# Mutations in a minibinder against the RskA C-terminal domain

Target, an anti-sigma K factor RskA C-terminal domain-containing protein from Sphingomonas sp.: MLVAALGTEKPVPAVFEPATGRLRLAGSPAVAAGRVAQLWVIGGDATPHALGLLGDGDNALVLTGVDAARLVAGATLAVSDEPPGGSPQSTPTGPVVATGALRAV

Starting design, a 91-residue minibinder: SREERLFLQALSALAIALFSGEVEDPEPYLERYRKARAAPPRFRREALRRHVREYRRVVRRYRGDPEAVRRARRVIRVFERLIREVERELQ

Modelled complex:
């Protein structure tokens, strides 16, 4: 199990189970009206990789293959504030509004 | 172009590292940024300016979260220095 807390004031807990590829967030960091929250991971290659868009409330993603392999202890999860549908490019186009490092538990 | 995409990748990585605050020494991220400067300087300046504008929105919108504001200001300070460097290349 890997855990992270996204943000500071009202942190969003994130839990990743490597055996199943399940990533669960208890909430979503706030973004501007008409925008969408997008989740990224950055780790050993120092390149942000998109994991998916977050909806209001709790979120559940099932990660496979290379995406799942990037979620290791010490990797950083980041949430950016993006246009509808997410970033139009392979990297964030809006500002990062929350981050948290993954830790083993 | 490829050079522009590589620059945006390096810039995004640097912004995330600076925002997170878990990188004691940003120099490896700055070095990657320097290696990605094949993109035209006018493109690099505009990409940096866009990031500064976006992080200023965080400063305004998240006034009730002092840590998020401090993190956004950290990104802004570094990127404003990088903008001045690009401007010297242009003039």
């Amino acid at each position: 199990m890997l855990v992270a807390a996204l943000g500071t004031e009202k942190p969003v807990p994130a839990v990743f189970e490597p055996a199943t590829g399940r990533l669960r967030l208890a909430g979503s960091p706030a973004v501007a009206a008409g925008r969408v929250a997008q989740l990224w991971v950055i780790g050993g290659d120092a390149t942000p990789h998109a994991l998916g868009l977050l909806g209001d409330g709790d979120n559940a993603l099932v990660l496979t293959g290379v995406d799942a392999a990037r979620l290791v202890a010490g990797a950083t999860l980041a949430v950016s504030d993006e246009p509808p549908g997410g970033s139009p490019q392979s990297t964030p186009t809006g500002p990062v509004v929350a981050t948290g490092a993954l830790r083993a538990v | 172009s490829r050079e522009e995409r590589l620059f945006l990748q390096a810039l995004s990585a640097l912004a995330i590292a600076l925002f997170s605050g878990e990188v004691e020494d940003p120099e490896p991220y700055l070095e990657r940024y320097r290696k990605a400067r094949a993109a035209p300087p006018r493109f690099r300046r505009e990409a940096l300016r866009r990031h500064v504008r976006e992080y200023r929105r965080v400063v305004r919108r998240y006034r009730g979260d002092p840590e998020a504001v401090r993190r956004a200001r950290r990104v802004i300070r570094v990127f404003e220095r990088l903008i001045r460097e690009v401007e010297r290349e242009l003039q």

The site combined target strands with loops, including the stretch from Thr91 to Thr99 and the region around Pro48. Binder helices 1 and 3 supplied most of the starting contacts. Residues below belong to the binder unless assigned to the target. All structures and effects reported here were predicted by computation, and none was tested experimentally.

## p.Glu22Phe

Glu22, in a loop, grazed target Ala101. The p.Glu22Phe mutant was predicted to be a much weaker binder than the starting design, which remained the best design so far. Phe22 packed on target Thr76, and the salt bridge from Arg57 to target Asp81 was lost. This loop position may prefer a polar side chain.

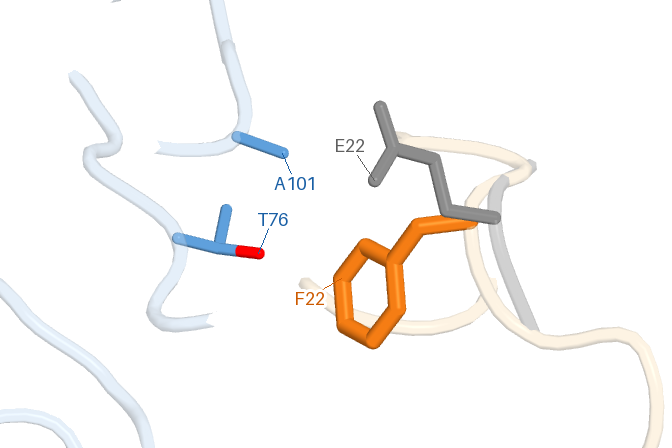
The p.Glu22Phe mutation near target Thr76 and Ala101, with the old side chain gray, the new one orange and target residues blue. Here and below, any dashes link polar atoms that lie close in one sampled model; the text counts only contacts that most of the models share.

## p.Leu8Lys/p.Phe19Leu

In helix 1, Leu8 brushed target Gln89 and Thr91, while Phe19 packed on target Val96, Val97, Ala98 and Thr99. The predicted effect of the pair on binding was strongly detrimental. No reliable bound arrangement emerged. Leucine may cover that surface less well than an aromatic ring, but this mutant could not separate the two mutations.

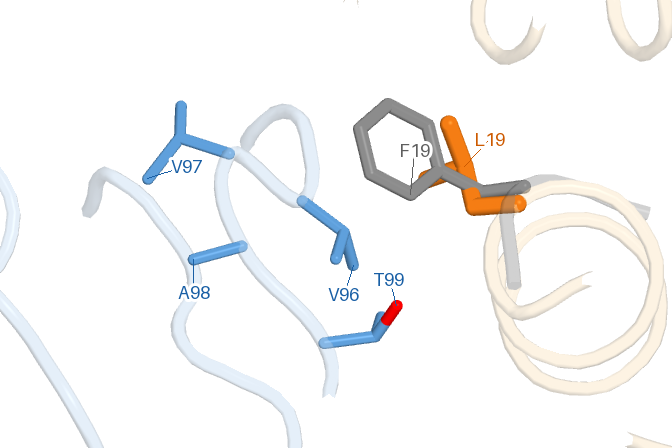
The p.Phe19Leu mutation beside target Val96, Val97, Ala98 and Thr99.

## p.Ala13Trp

Ala13, in helix 1, lay in light contact with target Ile42, Ala46 and Pro48. With p.Ala13Trp, predicted binding suffered severely. The mutant could not be placed confidently on the target, probably because the indole ring needed more room than the site offered.

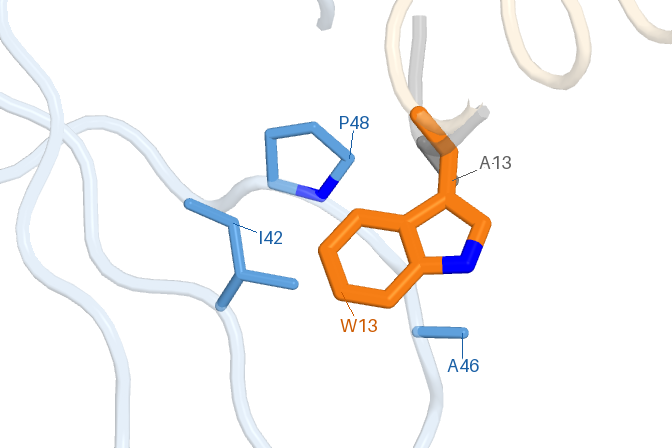
The p.Ala13Trp mutation beside target Ile42, Ala46 and Pro48.

## p.Tyr55Ser

Tyr55, in helix 3, packed on target Pro95 and Val96 and hydrogen-bonded to the backbone of the latter. The p.Tyr55Ser mutant was predicted to be a weaker binder than the best design so far. Ser55 only skimmed target Pro95, although Tyr62 gained packing on target Ala30. Serine was presumably too short to supply either the packing or the bond.

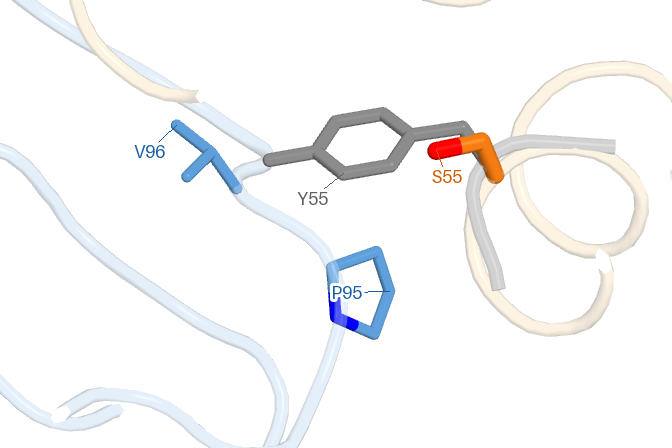
The p.Tyr55Ser mutation beside target Pro95 and Val96.

## p.Ser20Tyr

Ser20, in helix 1, packed on target Thr99. The modelled effect of p.Ser20Tyr on binding was highly detrimental. No dependable complex was obtained, suggesting that a large ring did not fit where serine sat against the target strand.

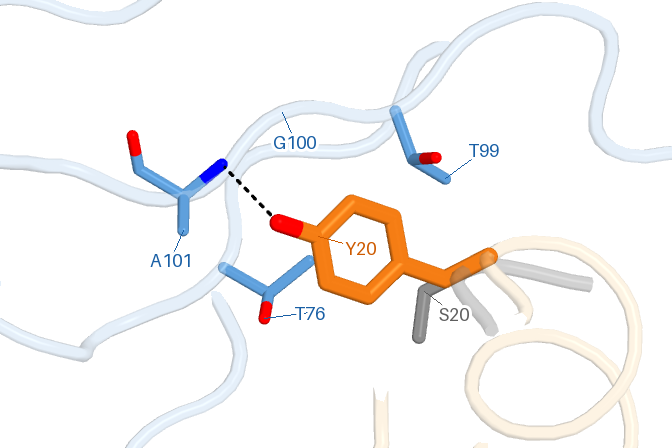
The p.Ser20Tyr mutation near target Thr76, Thr99, Gly100 and Ala101.

## p.Val78Ile

Val78, in helix 4, had no consistent contact with the target. Under p.Val78Ile, predicted binding was essentially unaffected, and the mutation was not kept. Ile78 also stayed clear of the target, as expected for a conservative change away from the interface.

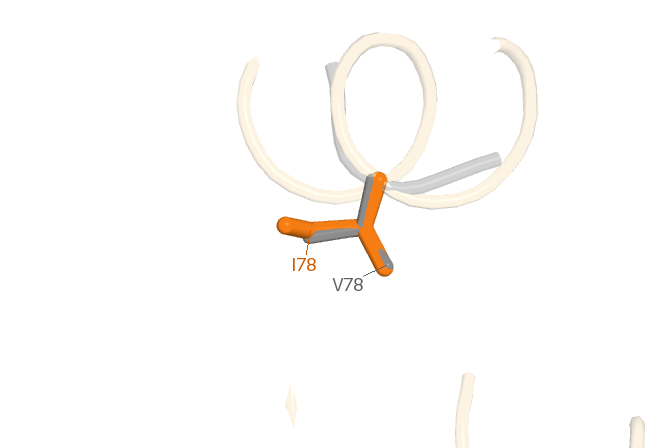
The p.Val78Ile mutation, with no target residue near enough to draw.

## p.Glu22Leu

This mutation again replaced the loop glutamate that grazed target Ala101. The mutant was computed to bind far more weakly than the best design so far. Leu22 packed on target Gly100 and Ala101, and Pro66 on target Glu9, while the Arg57 salt bridge disappeared. Both hydrophobic replacements had added packing yet fared badly, supporting a preference for polarity here.

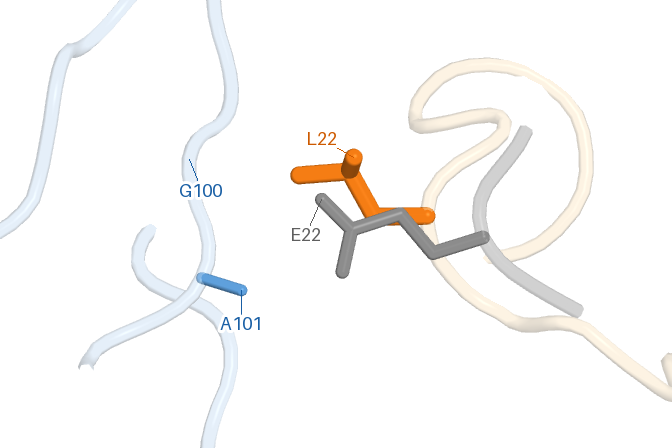
The p.Glu22Leu mutation beside target Gly100 and Ala101.

## p.Leu8Lys

Leu8, which brushed target Gln89 and Thr91, was now mutated alone. The predicted effect on binding was neutral, and leucine was retained. Lys8 merely grazed target Gln89. Gln9 gained a hydrogen bond to target Ser90, Ala13 packed on target Pro48, and Ser12 exchanged packing on target Thr91 for a bond to the target Pro92 backbone. The Arg57 salt bridge was lost at no evident net cost. This tolerance implicated p.Phe19Leu in the earlier double mutant's decline.

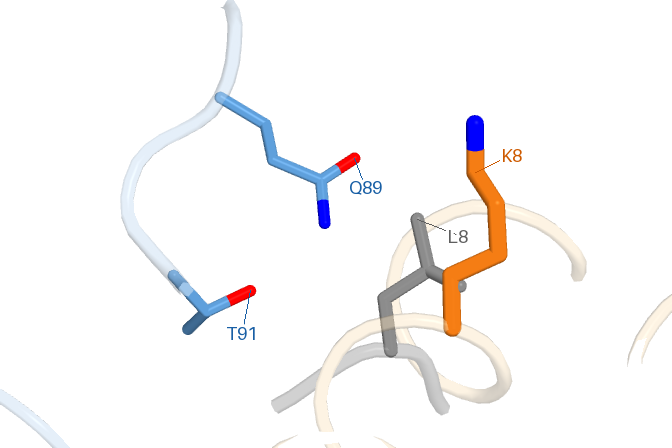
The p.Leu8Lys mutation near target Gln89 and Thr91.

## p.Arg61Glu/p.Val78Ile

Arg61, in helix 3, packed on target Ala32, whereas Val78 lay away from the interface. With both mutations, predicted binding suffered greatly. Glu61 hardly reached target Ala32, Ile78 made no lasting contact, and Tyr55 lost its packing on target Val96, though Pro66 met target Glu9. Since p.Val78Ile alone was neutral, p.Arg61Glu was the likely cause, perhaps by placing a shorter, acidic side chain near target Asp81.

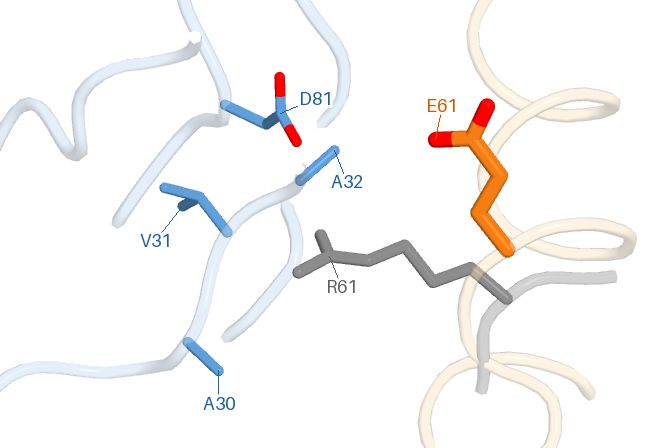
The p.Arg61Glu mutation near target Ala30, Val31, Ala32 and Asp81.

## p.Arg71Gln

Arg71, in helix 4, hydrogen-bonded to target Thr99. The p.Arg71Gln mutant was expected to be a weaker binder than the best design so far. Gln71 made only glancing contact with that threonine, and the Arg57 salt bridge was absent. Glutamine probably lacked the necessary reach.

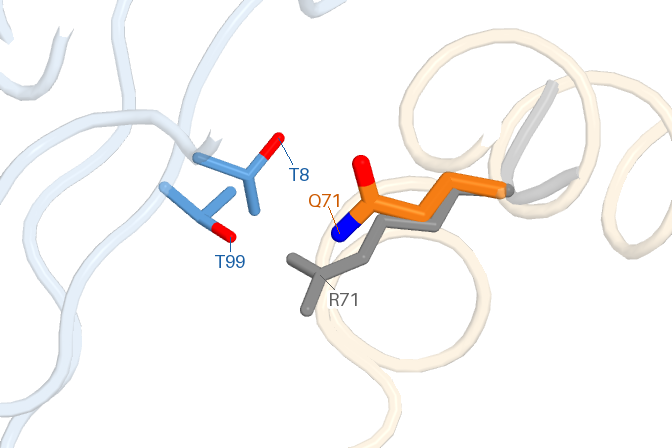
The p.Arg71Gln mutation near target Thr8 and Thr99.

## p.Tyr55Phe

This mutation removed only the hydroxyl of Tyr55, which packed on target Pro95 and Val96 and bonded to the latter's backbone. Its predicted effect on binding was strongly detrimental. Phe55 kept the packing but lost the bond, and the binder shifted. Ser12 left target Thr91, and Arg57 left target Arg35 and Asp81. Together with the serine mutant, this suggested that a hydroxyl held at tyrosine's length anchored the binder. The shift may explain why phenylalanine fared worse than serine.

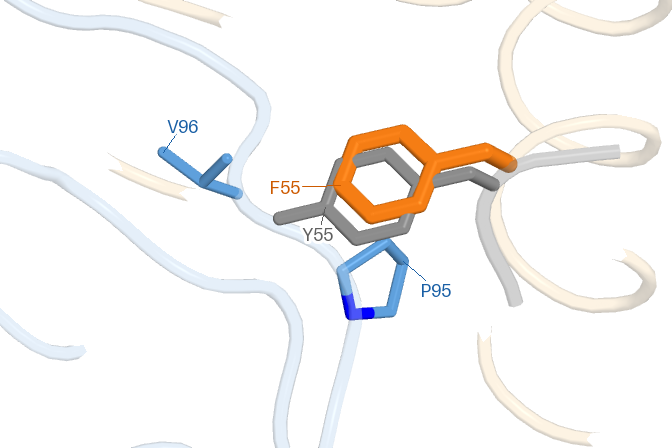
The p.Tyr55Phe mutation beside target Pro95 and Val96.

## p.Arg32Leu/p.Glu54Phe

Arg32, in helix 2, hydrogen-bonded to target Thr47 and the target Ala46 backbone; Glu54, in helix 3, packed on target Pro95. With this pair, modelled binding suffered heavily. Leu32 lost those bonds and only brushed target Ala46, while Phe54 spread over target Thr93, Gly94 and Pro95. Ser12 moved from target Thr91 to Pro92, Ala13 packed on target Pro48, and the Arg57 salt bridge broke. Either loss of a polar side chain could have been responsible.

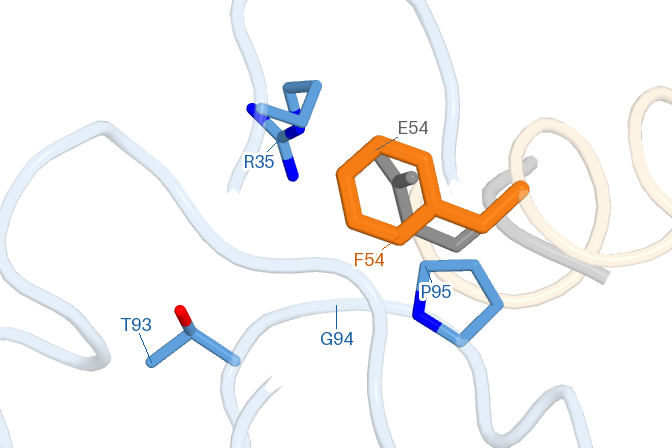
The p.Glu54Phe mutation near target Arg35, Thr93, Gly94 and Pro95.

## p.Ile16Arg

Ile16, in helix 1, packed on target Pro48 and Ala78. The p.Ile16Arg mutant was predicted to be a far weaker binder than the best design so far. Its position on the target was left uncertain. Burying a long, charged side chain in this nonpolar patch was probably too costly.

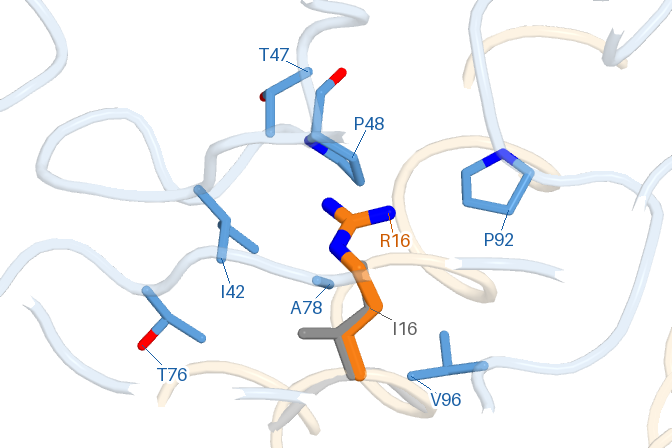
The p.Ile16Arg mutation, overlaid on the earlier design's pose, near target Ile42, Pro48, Ala78 and Val96.

## p.Glu54Phe

Glu54, which packed on target Pro95, was next replaced alone. The computed effect on binding was markedly detrimental. Phe54 again covered target Thr93, Gly94 and Pro95, and Ser12 and Ala13 gained contacts with target Pro92 and Pro48, respectively. However, Tyr55 stopped packing on target Val96, and Arg57 left target Arg35 and Asp81. The ring may have disturbed its neighbors. This mutation sufficed for a large decline, leaving the contribution of p.Arg32Leu unknown.

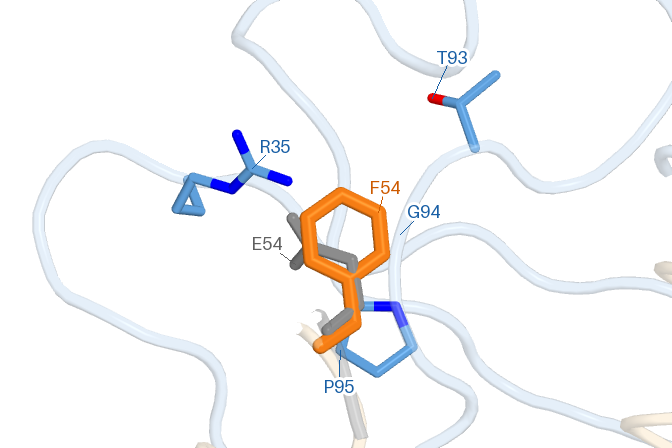
The p.Glu54Phe mutation near target Arg35, Thr93, Gly94 and Pro95.

## p.Glu54Thr

The same glutamate, resting on target Pro95, was changed to a small polar residue. With p.Glu54Thr, predicted binding suffered sharply. Thr54 packed on target Gly94 and Pro95 without hydrogen bonding, Arg32 gained packing on target Thr47, and the Arg57 salt bridge was lost. The contacts offered no clear explanation, although threonine's β-branching generally suits helices poorly.

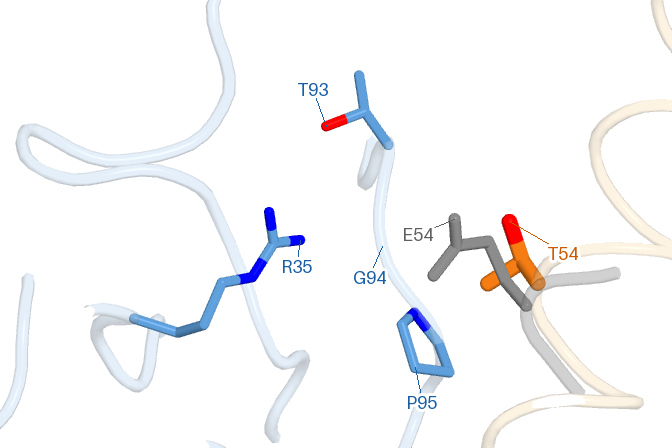
The p.Glu54Thr mutation near target Arg35, Thr93, Gly94 and Pro95.

## p.Val58Ile/p.Asp65Asn

Val58, in helix 3, packed on target Pro95, and the loop residue Asp65 lay against target Glu9 despite their like charges. The double mutant was predicted to bind much more weakly than the best design so far. Ile58 kept its proline contact, while Asn65 only skimmed target Thr8 and Glu9. Ser12 moved from target Thr91 to Pro92, Tyr55 lost packing on target Val96, and the Arg57 salt bridge broke. Crowding by isoleucine may have outweighed any relief of repulsion, but neither mutation was examined alone.

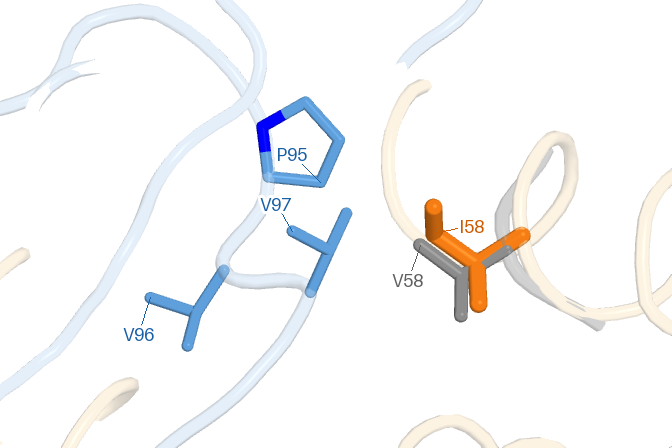
The p.Val58Ile mutation beside target Pro95, Val96 and Val97.

## p.Glu54Asn

Glu54, packed on target Pro95, was changed to a shorter amide. The predicted effect on binding was favorable, and this mutant became the best design so far. Asn54 hydrogen-bonded to the target Thr93 backbone and packed on target Gly94 and Pro95. Ile16 gained packing on target Ile42, and the Arg57 salt bridge again disappeared. Phenylalanine and threonine had also removed the charge and added packing, so the new hydrogen bond was the likeliest source of the gain.

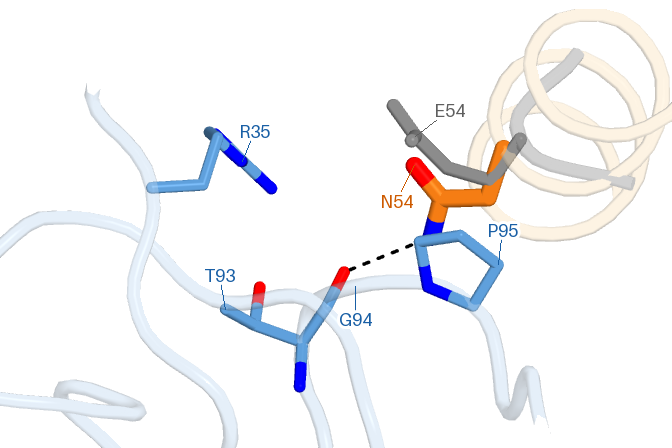
The p.Glu54Asn mutation near target Arg35, Thr93, Gly94 and Pro95.

## p.Arg5Glu

Arg5, in helix 1 of the design carrying Asn54, had no persistent target contact. With p.Arg5Glu, predicted binding improved, and the mutation was carried forward. Glu5 made no stable contact either, so the interface did not explain the result. An acidic residue near the N-terminus may have stabilized the helix.

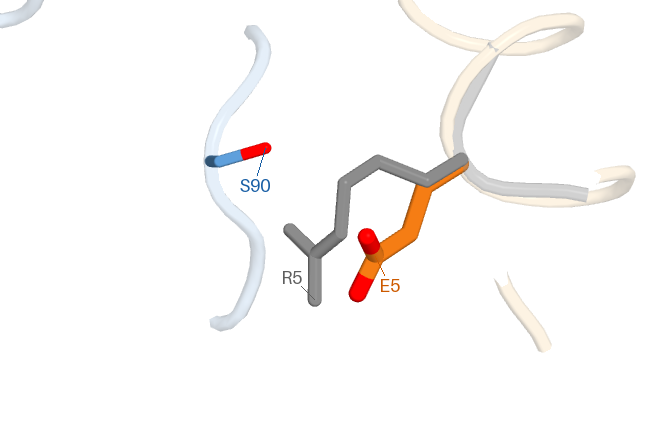
The p.Arg5Glu mutation near target Ser90.

## p.Ala13Gly/p.Ala68Lys

In the design carrying Glu5 and Asn54, Ala13 grazed target Ala46 and Pro48, and Ala68, in helix 4, grazed target Thr8. The double mutant was predicted to be a stronger binder than the best design so far, and both mutations were kept. Lys68 hydrogen-bonded to the target Val97 backbone, while Gly13 lightly touched target Ile42, Ala46 and Pro48. Tyr29 gained packing on target Ile42 and Ala46, Arg32 bonded to the target Asp45 backbone, and Ile16 left target Ile42. Lysine's reach and the room freed by glycine may both have helped, but their contributions were not separated.

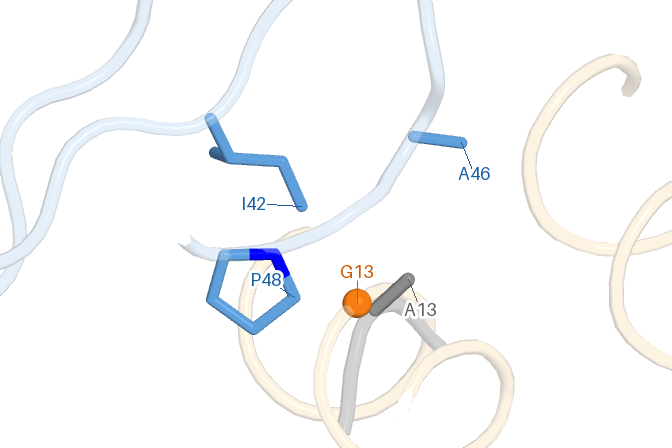
The p.Ala13Gly mutation beside target Ile42, Ala46 and Pro48.

## The p.Arg5Glu/p.Ala13Gly/p.Glu54Asn/p.Ala68Lys design

This design was the best overall. It was predicted to bind far better than the starting design, with a confidently modelled interface.

Final sequence: SREEELFLQALSGLAIALFSGEVEDPEPYLERYRKARAAPPRFRREALRRHVRNYRRVVRRYRGDPEKVRRARRVIRVFERLIREVERELQ

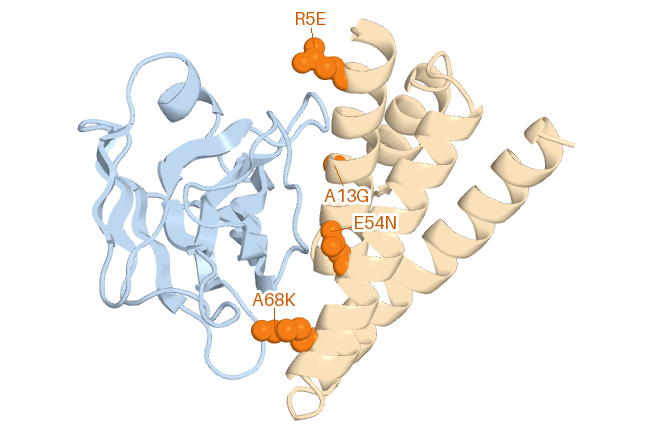
The whole final complex, with the target pale blue, the binder pale orange and side chains that differ from the start as orange spheres.

## What the predictions favored

The predictions favored a nonpolar center, with Ile16 on target Pro48, Ala78 and Val96, and aromatic Phe19 on target Val96 and Val97. They favored small side chains nearby, at positions 13 and 20, where large rings left no credible complex.

Around this center, the preferred side chains could reach the target's exposed backbone: Asn54 to target Thr93, Tyr55 to target Val96 and, within a double mutant, Lys68 to target Val97. The final model also showed Glu22, Arg32 and Tyr62 bonded to the backbone of target Ala101, Asp45 and Ala30, respectively. Long arginines were preferred at position 71 and probably 61, although Arg71 ended up packing on target Thr8 instead of bonding to target Thr99. Away from direct contact, glutamate was favored over arginine at position 5.

The changes to avoid were bulk at positions 13 and 20, arginine at 16, hydrophobic residues at 22, phenylalanine or threonine at 54, and loss of tyrosine at 55. The salt bridge from Arg57 to target Asp81 appeared dispensable, and extra packing alone was a poor guide. The predictions instead favored a snug hydrophobic center bordered by well-placed hydrogen bonds to the target backbone.